Reading a nanobody interface through its mutants

The target is an invasion associated locus B family protein from Alphaproteobacteria, possibly a single domain: MTGDGFMRRALVTTGAAIVAMAAAGFAHAQDQTQDRVVNGERFGAWTVNCEALAVNETVCVLNQRLVRSADRVFLAEFLAFDNAGEPGAFLAARVPLGVHFPSGFSIRPDQESEDVLELAWQSCATDLCEALIPLDAEQIEALSAADGAIAGYRPRFGADPLVFRVDLTGLADGLAALARATGNADADAGAEDDDTDASDAQTDQ

The starting binder is a nanobody: QVQLQESGGGLVQAGGSLRLSCAASGSDFSILVGGWYRQAPGKQREFVAISYGDRENYAGSVKGRFTISRDNAKNTVYLQMNSLEPEDTAVYYCNVIIGMRFYWGQGTQVTVSA

The two are predicted to dock like this:
Amino acid sequence: MTGDGFMRRALVTTGAAIVAMAAAGFAHAQDQTQDRVVNGERFGAWTVNCEALAVNETVCVLNQRLVRSADRVFLAEFLAFDNAGEPGAFLAARVPLGVHFPSGFSIRPDQESEDVLELAWQSCATDLCEALIPLDAEQIEALSAADGAIAGYRPRFGADPLVFRVDLTGLADGLAALARATGNADADAGAEDDDTDASDAQTDQ
Amino acid sequence: QVQLQESGGGLVQAGGSLRLSCAASGSDFSILVGGWYRQAPGKQREFVAISYGDRENYAGSVKGRFTISRDNAKNTVYLQMNSLEPEDTAVYYCNVIIGMRFYWGQGTQVTVSA
């Protein structure tokens, strides 16, 4: 008998597994689906992408890549990630080199909104430039509820702007899942066991 | 691996000033986002200030008194704290993003006496 939609913040507790309720103490032995994210998991238009950046350190973010269907031109890659277990989150966009920085990178939650989010350019490396904005809880909710968000940037000096739709649904749910996984990792700081059954944080995308 | 060295805390009388520093070493990447958080005894950790790109945001309780800044050549984030009040007493933590990863400092105590 699986848990009844029941999620646990404390480490620990499972499926084919269970059950004695109290057997797991304050956390069930393997309630892994509540307390971690899986590489490739989807939240609306977002996919979880996990990457090992250092020995024993894996980072998971929400990811989506946008390509214009007419000609397969790469438009942007969006990433979203929690604020290390603190309230709020970050939204980042990666675009091809050559982008005209002064024109900015903007997201409008809907066509008629006057609330334009302007992402701040961070850096360019190898073949992409990155822009980022911190989001508070109200912005996360608004973006996740937006139907028809529009993003834009100017791909080079003198070029027409690229303006395109982006589906941001699932943002709030995905960020909440990342935050719970981060909170569990912090509570288990110093534990070397992978408290999931698997070795599942892979860096492939 | 990245290591953070925080400094600049201490004891100061109300109305005084302190400057916190957080220097990152061990990475080829610059700080992407620099931030400061604080935790007073018996309270949850709270946001103080953040710097990203050429922009900054502050908690309402410190706006106008605190200034965050960065020196990317030194891979260092600063917090200038002016007009300190006893309510600013807390352990202050640097939080930075480098290479899309979060790093927390060990914390530095700031004590503001009445």

The site consists mostly of target strands and their adjoining loops. It mixes hydrophobic residues, including Phe81, Phe90, Leu132 and Pro134, with acidic ones such as Glu57, Glu86 and Glu118. The nanobody meets it with all three CDR loops and part of its framework.

The structures and the effect of each sequence change are inferred by computation, not measured. Numbering runs sequentially along each chain and follows no antibody scheme. All mutations are in the binder, and each mutant is compared with the current lead, initially the starting design.

What does Arg55→Val in CDR2 do?

Prediction: The mutation is computed to be unfavorable. Arg55 forms a salt bridge with target Glu118, hydrogen-bonds to its backbone and packs against both it and Ala120. Valine is short and uncharged, so it probably cannot replace these links, and the mutant has no reliable pose.

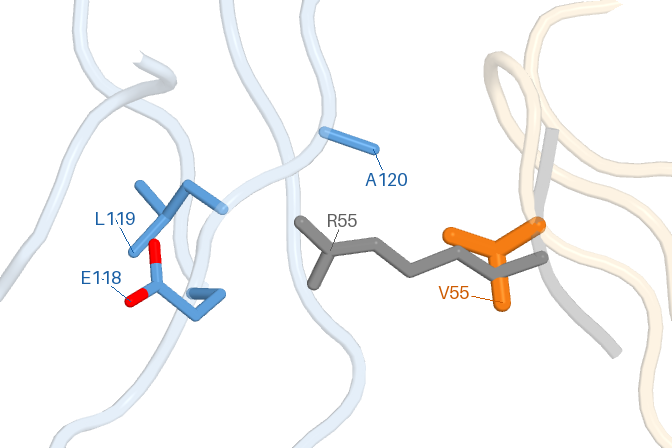
Arg55→Val near target Glu118, Leu119 and Ala120, with the old side chain gray, the new one orange and target residues blue. In every panel, a dashed line is a polar contact in that particular model; the text follows the consensus of the predictions, so the two can differ.

How does Arg55→Ile fare at the same position?

Prediction: It underperforms in silico. Isoleucine offers one more carbon than valine, but still no charge or side-chain hydrogen-bond donor for target Glu118. The binding geometry is again uncertain, suggesting that a little more hydrophobic bulk is no substitute for arginine.

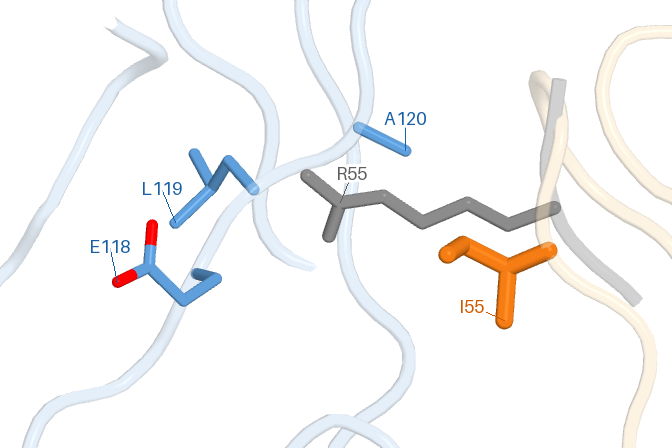
Arg55→Ile beside target Glu118, Leu119 and Ala120.

What follows from Gly53→Thr + Arg101→Phe, in CDR2 and CDR3?

Prediction: The pair is expected to hurt. Gly53 only grazes target Ala120, Trp121 and Gln122, while Arg101 lies against Leu53, Glu57 and Val59 and forms a salt bridge with Glu57. Threonine may crowd the first spot, and phenylalanine removes the charge at the second. No dependable pose emerges, and either mutation could be responsible.

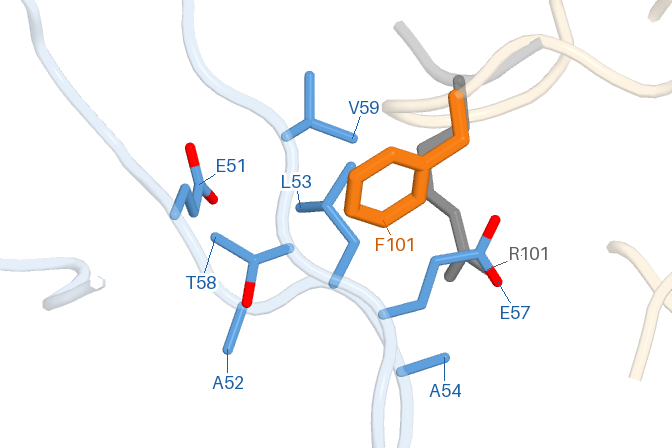
Arg101→Phe, overlaid on the earlier design's pose, near target Leu53, Glu57 and Val59.

What about Tyr52→Lys + Gly53→Thr, neighbors in CDR2?

Prediction: This mutant underperforms the current lead in silico. Tyr52 rests on a hydrophobic patch formed by target Ala120, Leu132, Ile133 and Pro134. A flexible, charged lysine seems a poor match there, although the threonine may also contribute. The mutant cannot be placed with confidence.

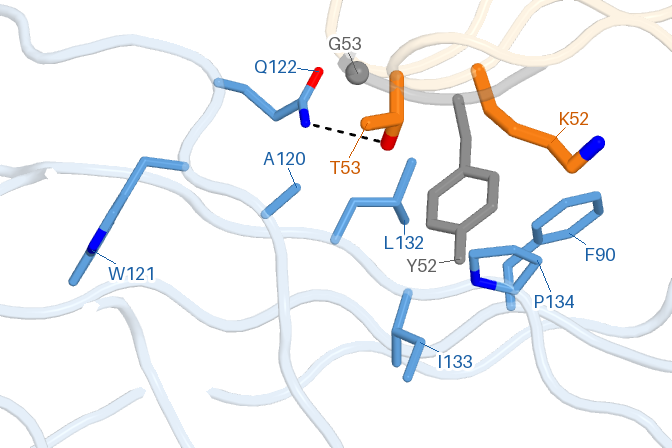
Tyr52→Lys + Gly53→Thr near target Ala120, Gln122, Leu132 and Pro134.

How does Leu32→Phe + Tyr52→Arg, spanning CDR1 and CDR2, compare?

Prediction: The combination is computed to be unfavorable. Leu32 packs against target Gln122 and Leu132, the latter shared with Tyr52. A larger ring and a new charge could both disturb this patch, but their effects cannot be separated, and the pose is unresolved.

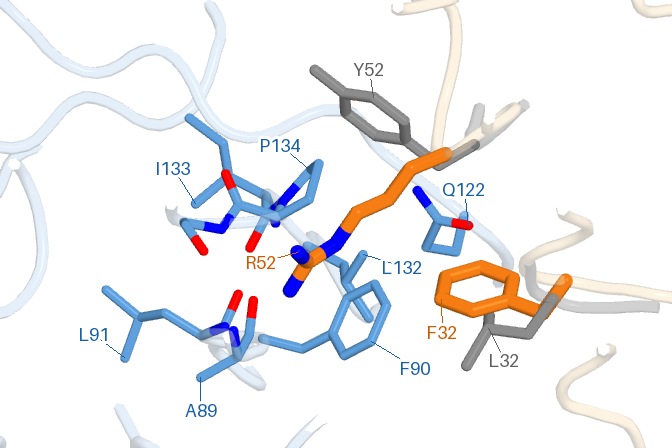
Leu32→Phe + Tyr52→Arg, superimposed on the earlier design's pose, around target Phe90, Gln122, Leu132 and Pro134.

What is the effect of Tyr52→Phe alone?

Prediction: It is expected to hurt. Phenylalanine keeps the ring that covers target Leu132 and Pro134, yet yields no trustworthy pose. The hydroxyl apparently matters, but Tyr52 shows no hydrogen bond to the target, so the contacts do not explain why.

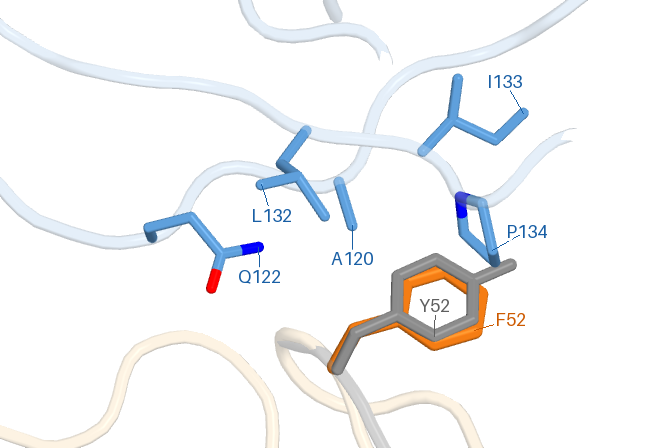
Tyr52→Phe beside target Ala120, Leu132, Ile133 and Pro134.

What happens with Ile50→Met in CDR2?

Prediction: The mutant outperforms the starting design in silico by a wide margin. Ile50 packs against target Phe90, whereas Met50 reaches both Phe90 and Pro134. The longer, unbranched side chain plausibly fills the space between them better. Although binder Arg101 loses its packing against target Glu57, this mutant becomes the current lead, and Met50 is carried forward.

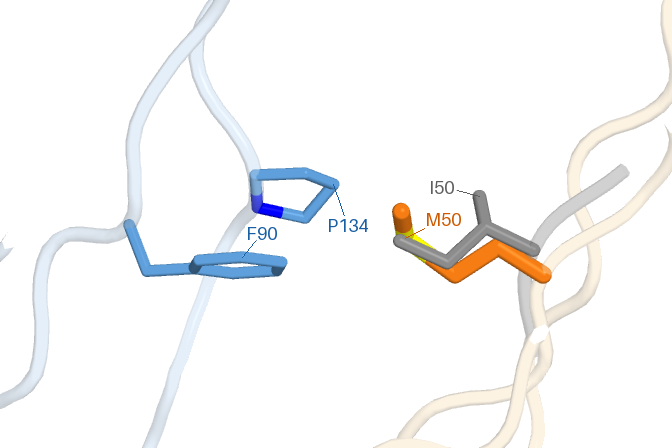
Ile50→Met with target Phe90 and Pro134.

How does the current lead respond to Gly53→Pro + Phe102→Asn, in CDR2 and CDR3?

Prediction: The pair is computed to be strongly unfavorable. Gly53 now makes a backbone hydrogen bond to target Gln122, and Phe102 contacts Phe81, Asp82, Asn83, Ala84 and Phe90. Proline restricts the backbone and lacks an amide hydrogen, while asparagine gives up the ring. Either could explain the absence of a reliable pose.

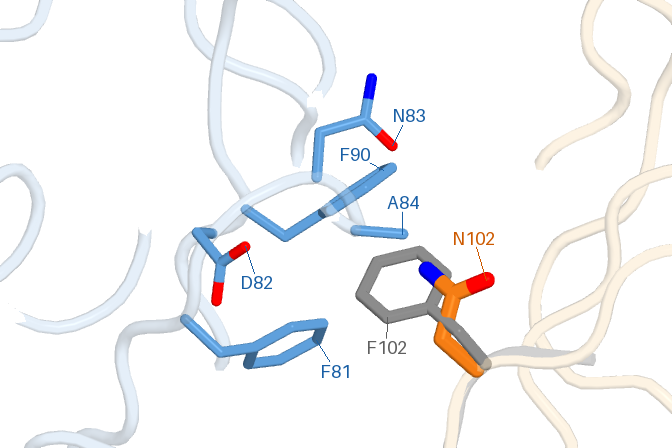
Phe102→Asn, laid onto the earlier design's pose, near target Phe81, Asp82, Asn83, Ala84 and Phe90.

What does Arg55→Tyr + Phe102→Arg do?

Prediction: It is expected to hurt considerably. In the current lead, Arg55 hydrogen-bonds to the backbone of target Glu118 and packs against Glu118 and Ala120. Tyrosine may be unable to copy that geometry, while Arg102 brings a charge toward target Phe81 and Phe90. The pose is uncertain, and neither mutation can be singled out.

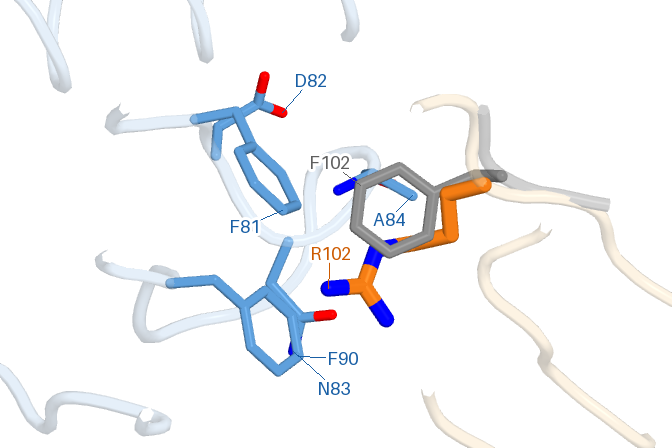
Phe102→Arg, overlaid on the earlier design's pose, beside target Phe81, Asp82, Ala84 and Phe90.

And Arg55→Gly by itself?

Prediction: The mutant underperforms badly in silico. Gly55 loses the hydrogen bond and packing with target Glu118 and merely brushes Ala120. Binder Tyr52 gains contact with target Ile133, and binder Asp54 gains a backbone-to-backbone hydrogen bond with Trp121, but binder Val33 leaves Leu132. As with valine and isoleucine, the missing long, polar side chain seems the likeliest cause.

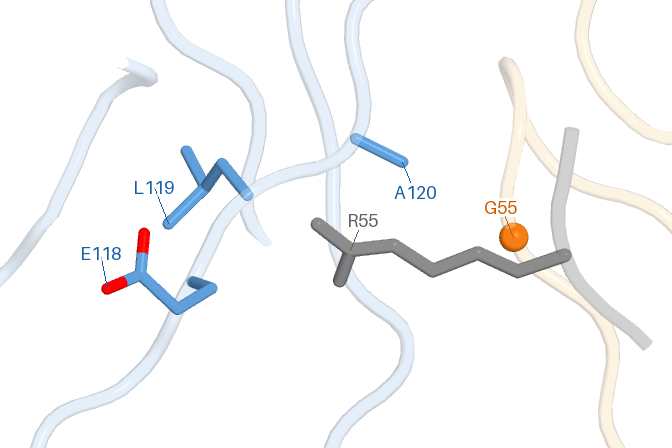
Arg55→Gly near target Glu118, Leu119 and Ala120.

How does Tyr52→Ile + Phe102→Ile fare?

Prediction: The computed effect is sharply unfavorable. Tyr52 covers target Ala120, Leu132 and Pro134, and Phe102 lies along Phe81 to Ala84 and against Phe90. Isoleucine preserves hydrophobicity but replaces each flat ring with a branched shape. With no convincing pose, the shape change at one or both positions is only a possible explanation.

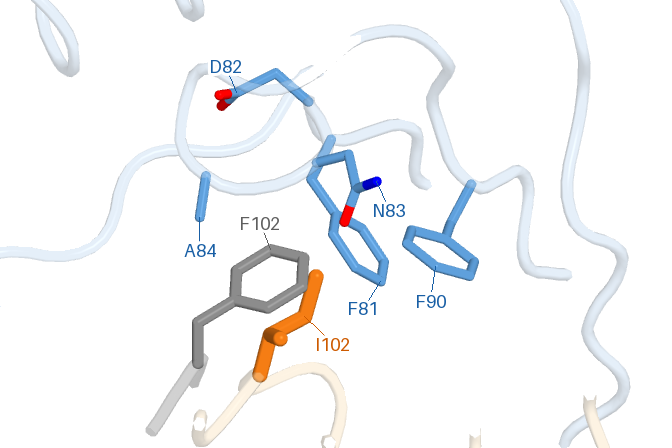
Phe102→Ile with target Phe81, Asp82, Asn83, Ala84 and Phe90.

What comes of Met100→His in CDR3?

Prediction: The mutation is expected to help. Met100 packs against target Leu79 and Phe81. His100 keeps only the Phe81 contact but adds a hydrogen bond to Glu130, so a polar ring appears to suit this border between aromatic and acidic residues. The pose shifts: binder Arg101 regains its packing on target Glu57, while binder Val33 and Phe102 lose contact with Leu132 and Phe81, respectively. His100 joins Met50 in the current lead.

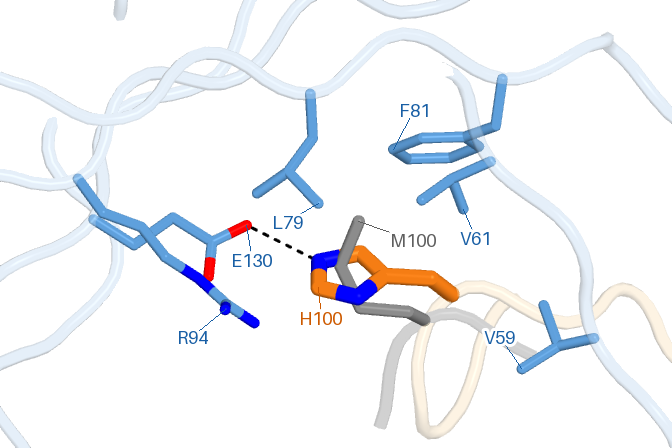
Met100→His among target Leu79, Phe81, Arg94 and Glu130.

What does Tyr52→Pro do in this background?

Prediction: It underperforms heavily in silico. Tyr52 still packs against target Ala120, Leu132 and Pro134. Proline has much less reach and may distort CDR2, and no credible pose results. Taken with the phenylalanine mutant, this suggests a preference for tyrosine specifically.

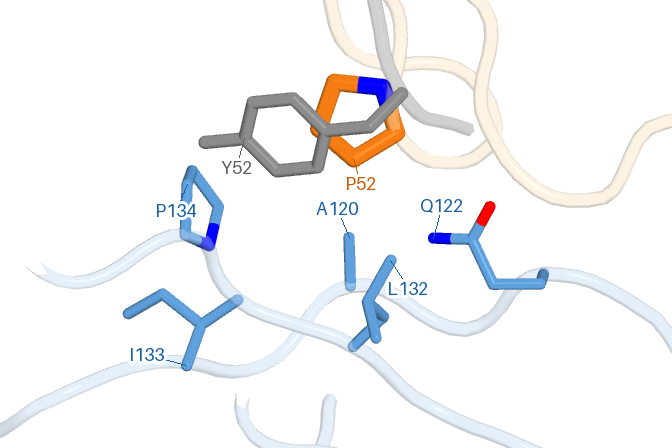
Tyr52→Pro near target Ala120, Leu132 and Pro134.

How does Gly99→His + Phe102→His, both in CDR3, compare?

Prediction: The pair is computed to be favorable. Gly99 has no stable target contact, whereas His99 packs against target Leu53. Phe102, by now resting on target Asp82 and Ala84, gives way to a histidine that hydrogen-bonds to the Asp82 backbone and packs against Asn83 and Ala84. Binder Val33 also recovers its contact with target Leu132. Unlike asparagine, arginine or isoleucine, histidine keeps an aromatic ring at 102, which may matter, though that position is never changed alone. Both mutations enter the current lead and share the credit.

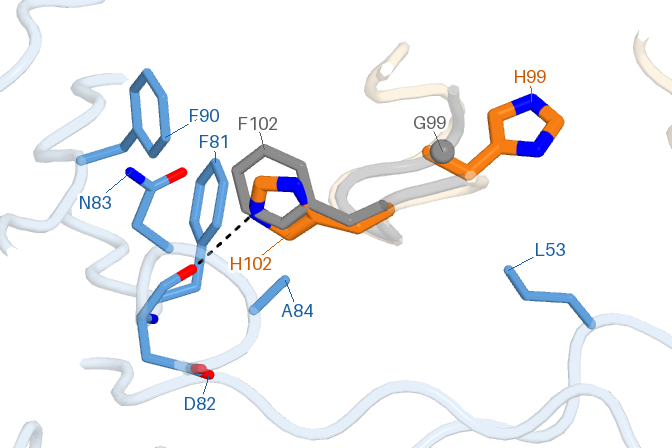
Gly99→His + Phe102→His with target Leu53, Asp82, Asn83 and Ala84.

What is the effect of Asn57→Leu in CDR2?

Prediction: It is computed to be essentially neutral. Both side chains only skim target Pro134, so added hydrophobicity probably has little to act on. The current lead keeps Asn57.

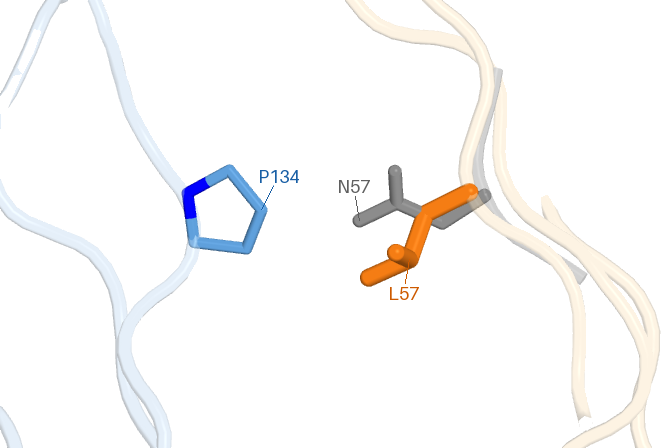
Asn57→Leu beside target Pro134.

The best design overall carries Ile50→Met + Gly99→His + Met100→His + Phe102→His. It far outperforms the start in silico and has a confidently predicted interface, although real binding is unknown.

Its sequence is: QVQLQESGGGLVQAGGSLRLSCAASGSDFSILVGGWYRQAPGKQREFVAMSYGDRENYAGSVKGRFTISRDNAKNTVYLQMNSLEPEDTAVYYCNVIIHHRHYWGQGTQVTVSA

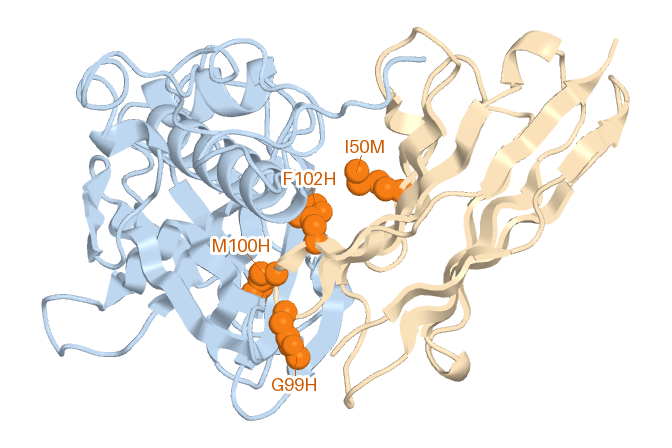
The final complex, with the target pale blue, the binder pale orange and side chains that differ from the start as orange spheres.

For this target, the predictions favor a hydrophobic center with polar links around it. Binder position 50 suits a long, flexible, nonpolar side chain spanning target Phe90 and Pro134. Position 52 prefers tyrosine over the Leu132 patch, and position 55 prefers arginine, which hydrogen-bonds to the target's Glu118 and Leu119 backbone. In CDR3, histidine at 100 serves both target Phe81 and Glu130, while histidines at 99 and 102 are favored as a pair, reaching Leu53 and the Asp82 backbone.

Binder Leu32, Val33 and Ile97 add hydrophobic packing, Gly53 bonds to target Gln122, and Arg101 and Tyr103 engage the Glu57 region. Framework Tyr37, Arg45 and Trp104 hold the target's Asn83 to Glu86 loop. None of these is tested alone, so their roles rest mainly on modelled contacts.

The predictions argue against replacing Tyr52, even with phenylalanine, and against small or aliphatic residues at 55. More tentatively, since the evidence comes from double mutants, they discourage replacing Gly53, enlarging Leu32, removing the charge at 101 or losing the ring at 102.